The target is a bacterial plasmid stabilization protein, or possibly one domain of it. The site addressed by this antibody Fv was mostly helical, taking in a short loop and one strand residue as well.

Target sequence: MLVEFIEPASLELDDAIEYYNLQSAGLGFNFFDEVLETINLISLFPAIWSPNSNNTRKAVLSKFPFNLIYTILEEKIFIIAVAHQHREPEYWIDRMKE

Starting Fv: VH: EVQLVESGGGLIQPGGSLRLSCAASGFLLNLVPMSWVRQAPGKGLEWVSVIDKDGKTYYADSVKGRFTISRDNSKNTLYLQMSSLRAEDTAVYYCARTFLKSLSYWGQGTMVTVSS VL: DIQMTQSPFTLSASVGDRVTITCRASQSIGNNLNWYQQKPGKAPKLLIYAADKLMSGVPSRFSGSESGTDFTLTISSLQPEDFATYYCQQDQNGIWTFGQGTKVEIK

Modelled complex:
């Protein structure tokens, strides 16, 4: 199943990668690798993570305190948010209108 | 686990055509820029081509007009269509995944020999 | 195109030696330079990105530096597994070029 990022999620991904590279050289590469591995799993098993609110699901990264918020529409997967676990719940809700 | 596996190399006469394939596993290859890099026997590395996330393509001057990079997202496979092959195209061809403008993962390569 | 001139082409060294490899860009590229290690029969491996940033898992004996258009890879104390060929690569503007390589051999 094909996967796309919406623009706000893509910006969050880039920001998180930069943050981790500032913490330790190369750490942003490791973060991005786990994001890509998680998305690969979502593409193979779209329902592997539990339903969240508003027709979304929350994929939990194991090595980093981040979640991928995604939705399934018309046989395609959209990444709605790359969210730090401590962000306010559903801060991304207005993205679902697009 | 990330894997990149090149195939389609072989012996071809000058002027011939050949298509190389790179099967990706462990990630979706349309989410990152993907490159071809070649290395002639006993020589250094030469970047050949890149396709970005949006499908925009770039080529080295040495192959421009003769080679075409493409991908099939449903098969998670990168391609290099080579035409008008010359002896100087003889090389091991690697596919590589790009991140932060560097080539972070490489396949094992496939050998292309252009000889009469 | 931006040309990368790498030197020396071949370097003979002993275990424990300090090794320095140089790469010069034909024009300013900022920190847009990467270093790769390649062992015979293997694909290259990324060591350093952005001129001086080590990839995760790369030993601290490796370091990179820049001064203007001159870039240096240093191995502070050469180990047996470091005998390989090293390449620099500029990554400015989506058209990338490699240096010609430096082969580090056992003396």
């Amino acid at each position: 199943m094909l996967v796309e990022f919406i623009e706000p999620a893509s910006l969050e991904l880039d920001d998180a990668i930069e943050y981790y590279n500032l913490q330790s050289a190369g750490l942003g590469f490791n973060f991005f690798d786990e994001v890509l591995e998680t998305i690969n799993l979502i593409s193979l098993f779209p329902a592997i993570w539990s339903p969240n609110s508003n027709n979304t699901r929350k994929a939990v990264l194991s090595k980093f305190p981040f979640n991928l918020i995604y939705t399934i529409l018309e046989e395609k997967i959209f990444i709605i948010a790359v969210a730090h676990q401590h962000r306010e719940p559903e801060y991304w809700i207005d993205r679902m209108k697009e | 686990e990330v894997q990149l596996v090149e195939s389609g190399g072989g012996l071809i006469q000058p002027g011939g055509s050949l298509r190389l394939s790179c099967a990706a596993s462990g990630f979706l290859l349309n989410l990152v820029p993907m490159s071809w890099v070649r290395q002639a026997p006993g020589k250094g590395l030469e970047w050949v081509s890149v396709i970005d996330k949006d499908g925009k393509t770039y080529y080295a001057d040495s192959v421009k007009g003769r080679f075409t990079i493409s991908r099939d997202n449903s098969k998670n496979t990168l391609y290099l269509q080579m035409s008008s092959l010359r002896a100087e195209d003889t090389a091991v061809y690697y596919c590589a995944r790009t991140f932060l403008k560097s080539l972070s993962y490489w396949g094992q390569g496939t050998m292309v020999t252009v000889s009469s | 195109d931006i040309q990368m001139t790498q030197s020396p082409f071949t370097l003979s060294a002993s275990v424990g030696d300090r090794v320095t490899i140089t790469c010069r860009a034909s024009q300013s590229i900022g920190n847009n330079l990467n270093w790769y290690q390649q062992k015979p029969g293997k694909a290259p491996k990324l060591l350093i990105y952005a001129a001086d940033k080590l990839m995760s898992g790369v030993p601290s004996r490796f370091s990179g530096s820049e001064s203007g258009t001159d870039f240096t890879l240093t191995i502070s104390s050469l180990q047996p597994e470091d005998f390989a060929t090293y390449y620099c690569q500029q990554d400015q503007n989506g058209i990338w070029t490699f240096g010609q390589g430096t082969k580090v051999e056992i003396k």

All structures and binding effects described here were computed, and none was measured. Binder residues are marked HC (heavy chain) or LC (light chain), and numbering runs sequentially along each chain. Each variant was built on, and compared with, the best design at that point, called the reference.

HC L28D + L31Y replaced two CDR-H1 leucines, the first resting against target V3 and S43, the second against target L36 and I39. In this model, the pair appeared to leave the Fv far worse at binding. No reliable pose emerged. A charge and a bulky ring may have suited this largely nonpolar patch poorly, though their effects could not be separated.

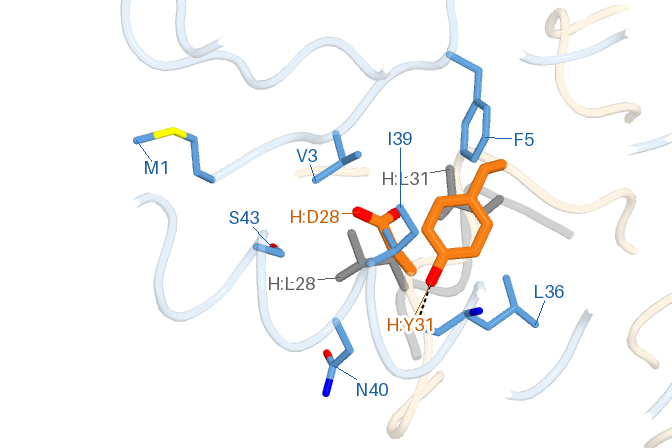
HC L28D + L31Y near target V3, L36, I39 and S43, with old side chains in gray, new ones in orange and target residues in blue. Only one of the repeated predictions is pictured each time, with dashes for its possible hydrogen bonds; the description keeps to bonds found in a majority of the models.

HC R97V removed a CDR-H3 arginine that formed a salt bridge with target D33. The predicted interface was far worse than that of the reference, and the Fv could not be placed with confidence. Valine has neither the reach nor the charge to pair with aspartate, which probably explained the loss.

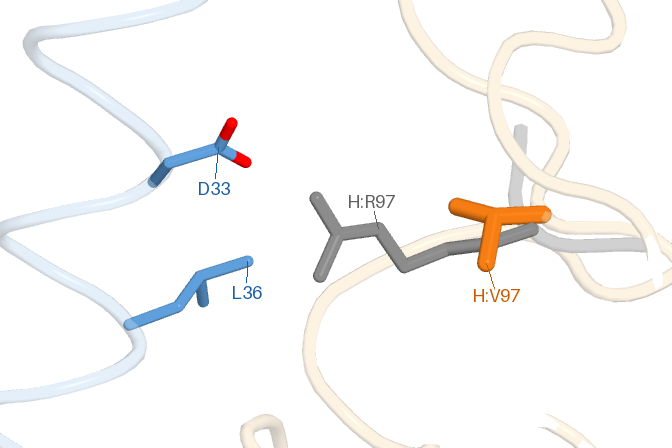
HC R97V laid onto the earlier design's pose, with target D33 and L36.

HC F27N changed a CDR-H1 phenylalanine that only grazed target L36 and N40. The variant was predicted to bind far less avidly than the reference, and its pose was uncertain. Such light contacts did not account for this; the ring may have supported the shape of its own loop.

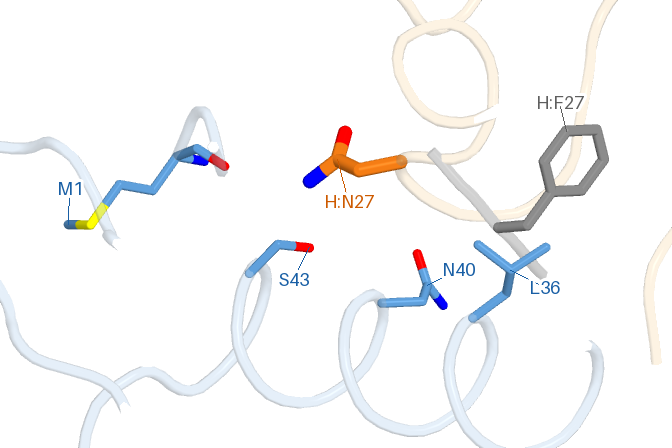
HC F27N laid onto the earlier design's pose, near target L36 and N40.

HC S102K + Y105E altered CDR-H3, where the serine brushed target F29 and the tyrosine lay against target D33 and hydrogen-bonded to it. The pair seemed to diminish predicted affinity sharply, leaving no dependable pose. Repulsion between the new glutamate and target D33 was a plausible cause, although the lysine could also have contributed.

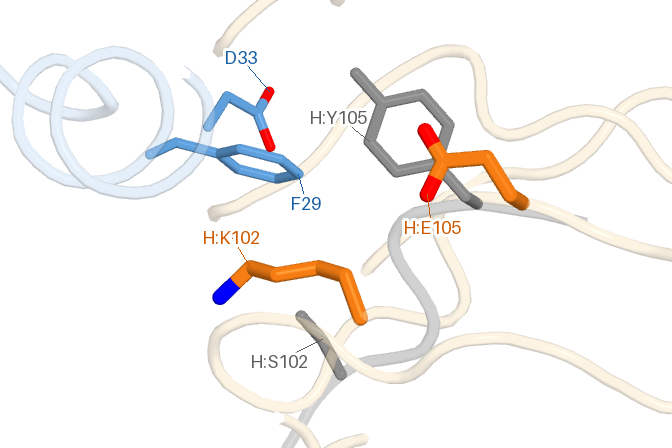
HC S102K + Y105E with target F29 and D33.

LC Y49H changed a framework tyrosine that hydrogen-bonded to target N21 and the target G26 backbone while leaning on target G26 and F29. In the model, binding appeared no better or worse, and the reference was kept. Histidine retained only the contact with target F29, suggesting that a ring there mattered more than the hydrogen bonds.

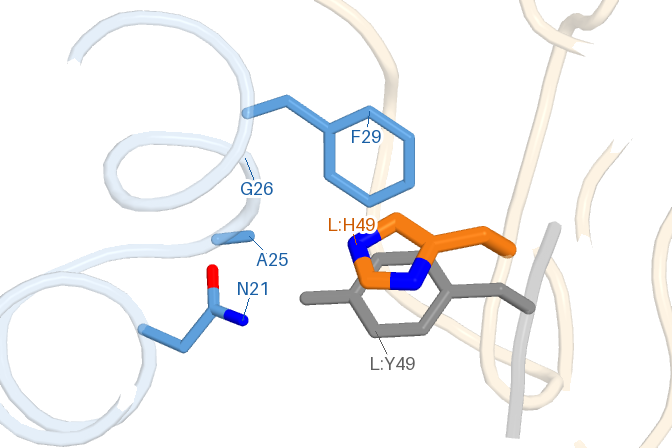
LC Y49H with target N21, G26 and F29.

LC S56Q lengthened a CDR-L2 residue that hydrogen-bonded to target N30. The computed interface was better than that of the reference, and the mutation was carried forward. Glutamine hydrogen-bonded to target S24 and the target A25 backbone, and lay along target G26, L27 and N30. Its greater reach probably let it engage the target's loop.

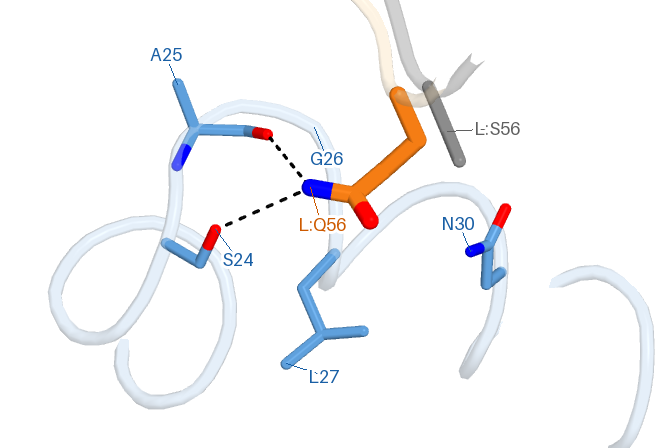
LC S56Q with target S24, A25, G26, L27 and N30.

LC M55F replaced a CDR-L2 methionine in contact with target F29. This variant was expected to bind much more weakly than the reference. The new ring still met target F29, and LC Q56 now did too, but HC L100 and LC Y49 lost contact with it, and LC Q56 lost its hydrogen bond to target S24. A rigid ring apparently disturbed a cluster that flexible methionine had fitted.

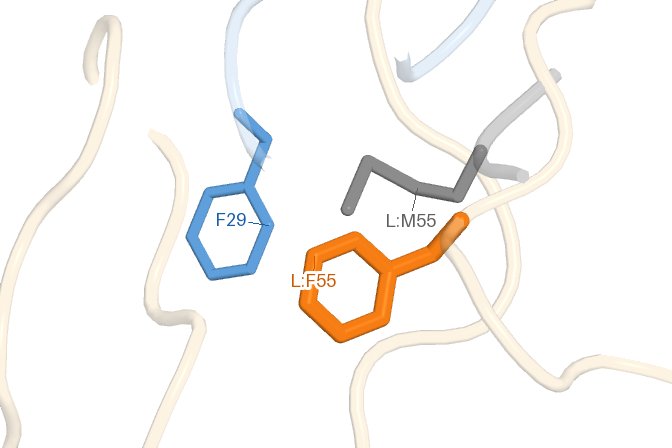
LC M55F beside target F29.

HC G26R + T98G changed a CDR-H1 glycine that skimmed target L36, E37 and N40, and a CDR-H3 threonine with no consistent target contact. The pair seemed to enhance modelled affinity, and both mutations entered the reference. HC R26 formed a salt bridge with target E37, while HC G98 made no lasting contact. The charge pair was the visible explanation, but an effect of glycine on loop shape could not be excluded.

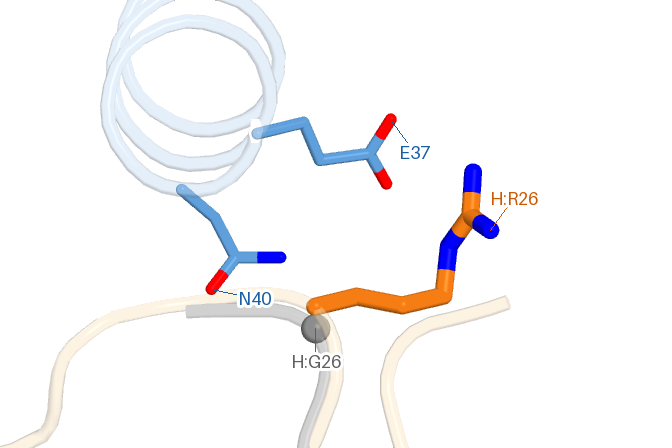
HC G26R with target E37 and N40.

HC S102T + Y105K changed the serine at the edge of target F29 and the tyrosine hydrogen-bonded to target D33. In this model, the Fv appeared better at binding, and it became the reference. HC T102 settled against target F29, and HC K105 formed a salt bridge with target D33 alongside HC R97. The added methyl group and the complementary charge may both have helped; neither was tested alone.

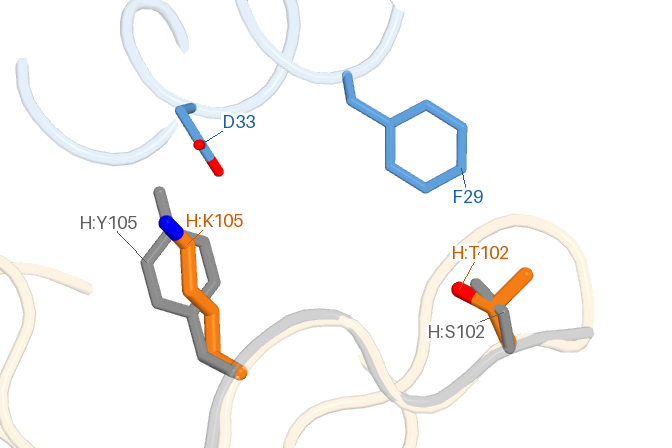
HC S102T + Y105K with target F29 and D33.

HC R26T + R97D replaced the arginines paired with target E37 and D33, respectively. The predicted interface was worse than that of the reference. HC T26 hydrogen-bonded to the target L36 backbone and touched target L36 and N40, while HC D97 had no stable partner. CDR-H1 contacts also shifted, with HC L28 leaving target V3 and S43 and HC L31 leaving target L36. The new contacts apparently could not make up for the lost salt bridges.

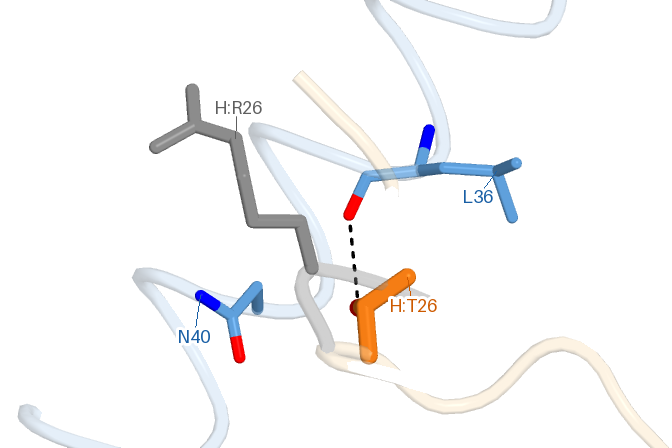
HC R26T with target L36 and N40, the old binder laid onto the new pose.

HC R26G + LC Q56S restored two starting residues, replacing the arginine paired with target E37 and the glutamine lying along target S24 to L27. The variant was predicted to bind less avidly than the reference. Glycine made only glancing contacts, serine returned to target N30, and HC T102 came away from target F29. This supported the joint value of the arginine and glutamine without apportioning it.

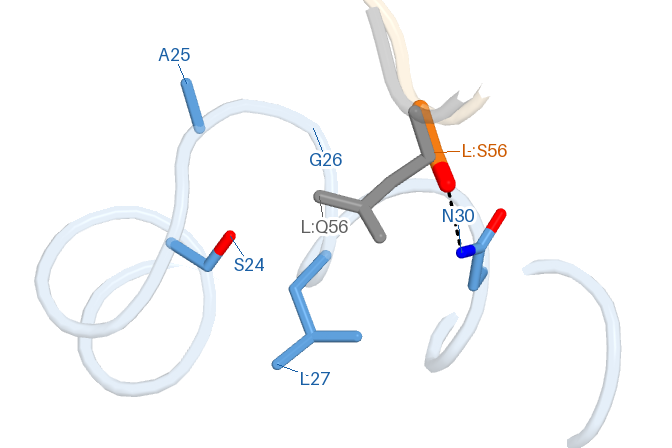
LC Q56S with target S24, A25, G26, L27 and N30.

HC L28A + LC K53F changed the leucine against target V3 and S43 and a CDR-L2 lysine against target A25. The pair seemed to diminish computed affinity. Phenylalanine kept the contact with target A25, whereas alanine merely brushed target N40. Lost leucine packing was the simpler explanation, though the LC mutation may have shared the cost.

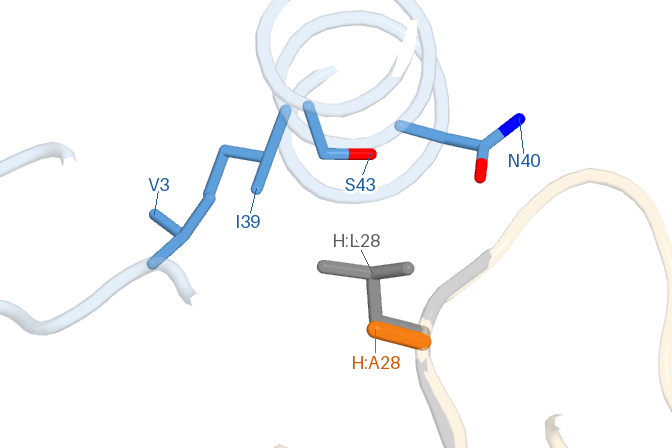
HC L28A with target V3, I39, N40 and S43.

HC R97H + LC Y49L replaced the arginine paired with target D33 and the tyrosine that met target N21, G26 and F29. In the model, binding appeared far worse, and no trustworthy pose was found. Histidine, shorter and mostly uncharged, was probably a poor substitute for arginine, and leucine removed a ring next to target F29. Either could have been responsible.

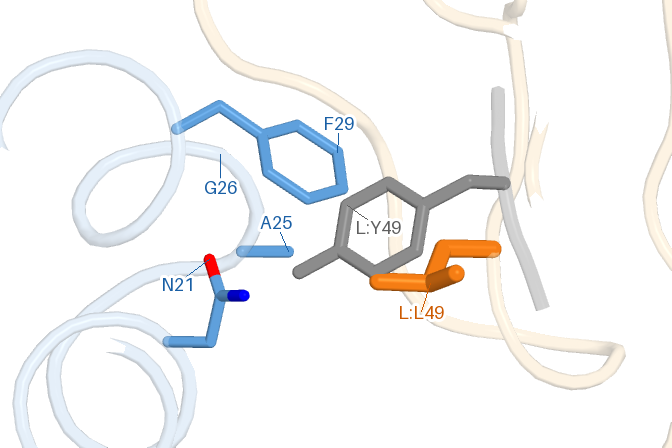
LC Y49L with target N21, G26 and F29.

HC L31I + LC M55G changed the leucine on target L36 and I39 and the methionine on target F29. The modelled interface was far worse than that of the reference. Isoleucine kept the leucine's partners, but glycine only skimmed target A25 and G26. Despite some new contacts elsewhere, HC T102 lost target F29 and LC Y49 lost target G26. A gap left by the methionine was the likelier cause, although it was not isolated.

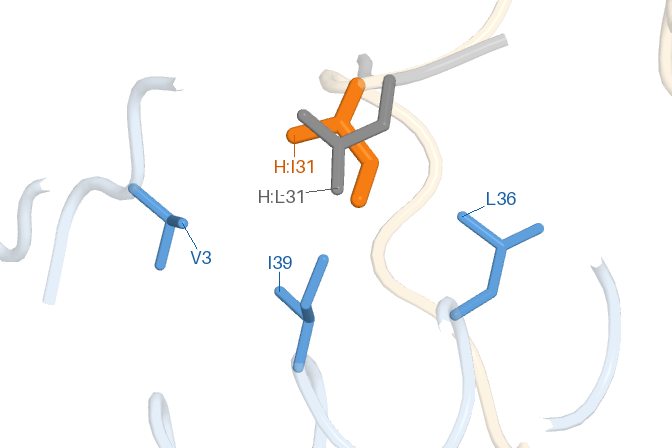
HC L31I with target V3, L36 and I39.

LC L54M changed a CDR-L2 leucine in marginal contact with target A25 and G26. The variant was expected to bind about as well as the reference and was not kept. Methionine stayed equally peripheral, which probably explained why a similar nonpolar side chain made little difference.

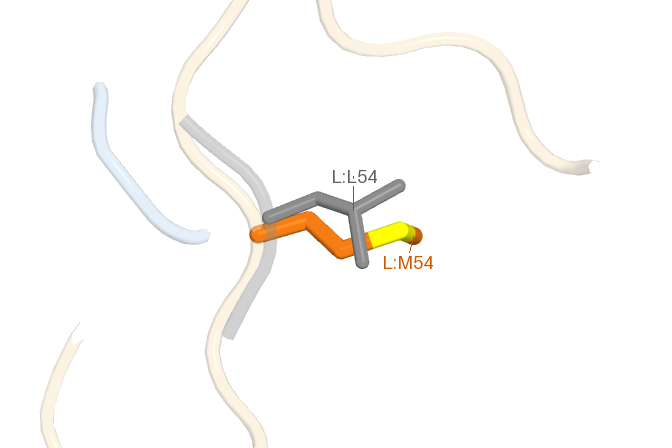
LC L54M, with no target residue close enough to be drawn.

LC Q56Y replaced the glutamine that hydrogen-bonded to target S24 and the target A25 backbone and touched target G26 and L27. It seemed to leave predicted affinity intact, and the reference kept glutamine. Tyrosine lay against target S24, G26 and L27, with a backbone-to-backbone hydrogen bond to target A25. Covering this loop apparently mattered more than the particular side-chain bonds.

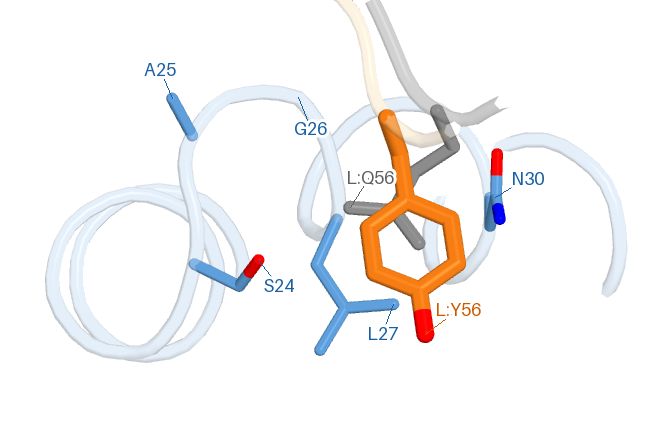
LC Q56Y with target S24, A25, G26 and L27.

LC Y49L + L54Q changed the tyrosine on target N21, G26 and F29 and the leucine at the fringe of target A25 and G26. In this model, the pair appeared to leave the Fv much worse at binding. LC Q54 remained peripheral, and LC L49 made no persistent contact. HC L100 and T102 lost target F29, while HC K105 gained it but lost its salt bridge to target D33. Given that histidine had been tolerated, a ring at LC 49 may have organized this region, though the glutamine could have played a part.

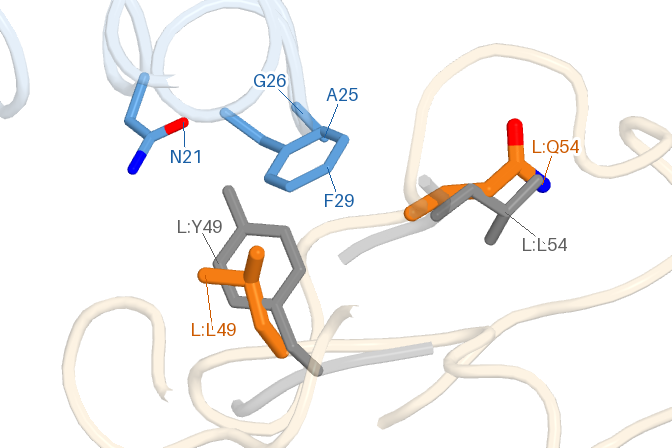
LC Y49L + L54Q with target N21, A25, G26 and F29.

HC F27N was made again, now in a reference whose phenylalanine rested against target L36. The predicted interface was far worse than that of the reference. Asparagine hydrogen-bonded to the target M1 backbone and touched target V3, but HC L28 moved from target V3 and S43 to target L36, which HC L31 lost. The rearrangement fitted the idea that the ring held CDR-H1 in position.

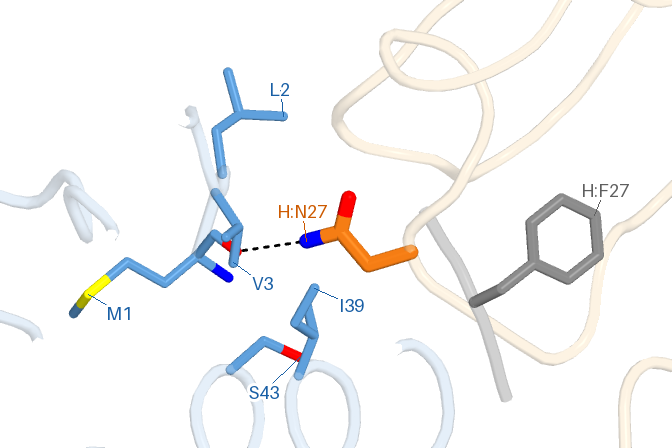
HC F27N with target M1, V3 and S43, the old binder laid onto the new pose.

The best design overall carried HC G26R + T98G + S102T + Y105K and LC S56Q. It was predicted to bind far better than the starting Fv, and its interface was modelled with confidence.

Final Fv: VH: EVQLVESGGGLIQPGGSLRLSCAASRFLLNLVPMSWVRQAPGKGLEWVSVIDKDGKTYYADSVKGRFTISRDNSKNTLYLQMSSLRAEDTAVYYCARGFLKTLSKWGQGTMVTVSS VL: DIQMTQSPFTLSASVGDRVTITCRASQSIGNNLNWYQQKPGKAPKLLIYAADKLMQGVPSRFSGSESGTDFTLTISSLQPEDFATYYCQQDQNGIWTFGQGTKVEIK

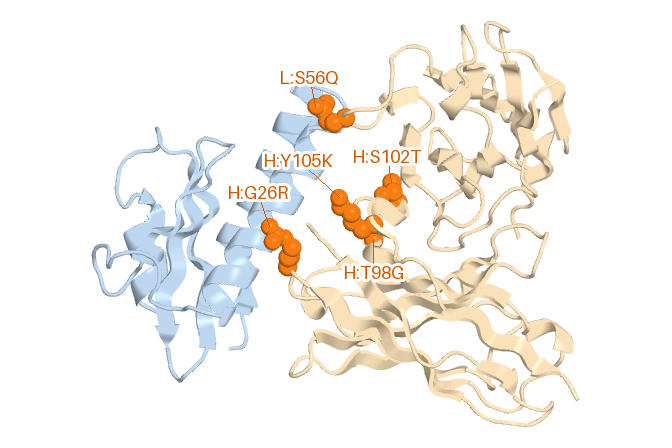
The whole final complex, with the target in pale blue, the binder in pale orange and side chains that differ from the start as orange spheres.

The predictions favored a closely fitted cluster around target F29, built from HC F99, L100, T102 and S104 and LC L46, Y49 and M55. Within it, LC 49 appeared to want a ring, either tyrosine or histidine, and LC 55 a flexible nonpolar side chain such as methionine. They also favored hydrophobic residues at HC 27, 28, 31 and 32 over target V3, F32, L36 and I39, although HC V32, like HC F99, was never varied. Long, positively charged side chains suited the acidic residues, with HC R97 and K105 on target D33 and HC R26 on target E37. At LC 56, glutamine or tyrosine was large enough to cover the target's loop.

By the same predictions, the clearest things to avoid were losing the arginine at HC 97, exchanging the ring at HC 27 for a small polar residue, and putting phenylalanine at LC 55. Paired mutations also argued, less directly, against acidic residues facing target D33, a short or charged residue at HC 28, leucine at LC 49 and glycine at LC 55.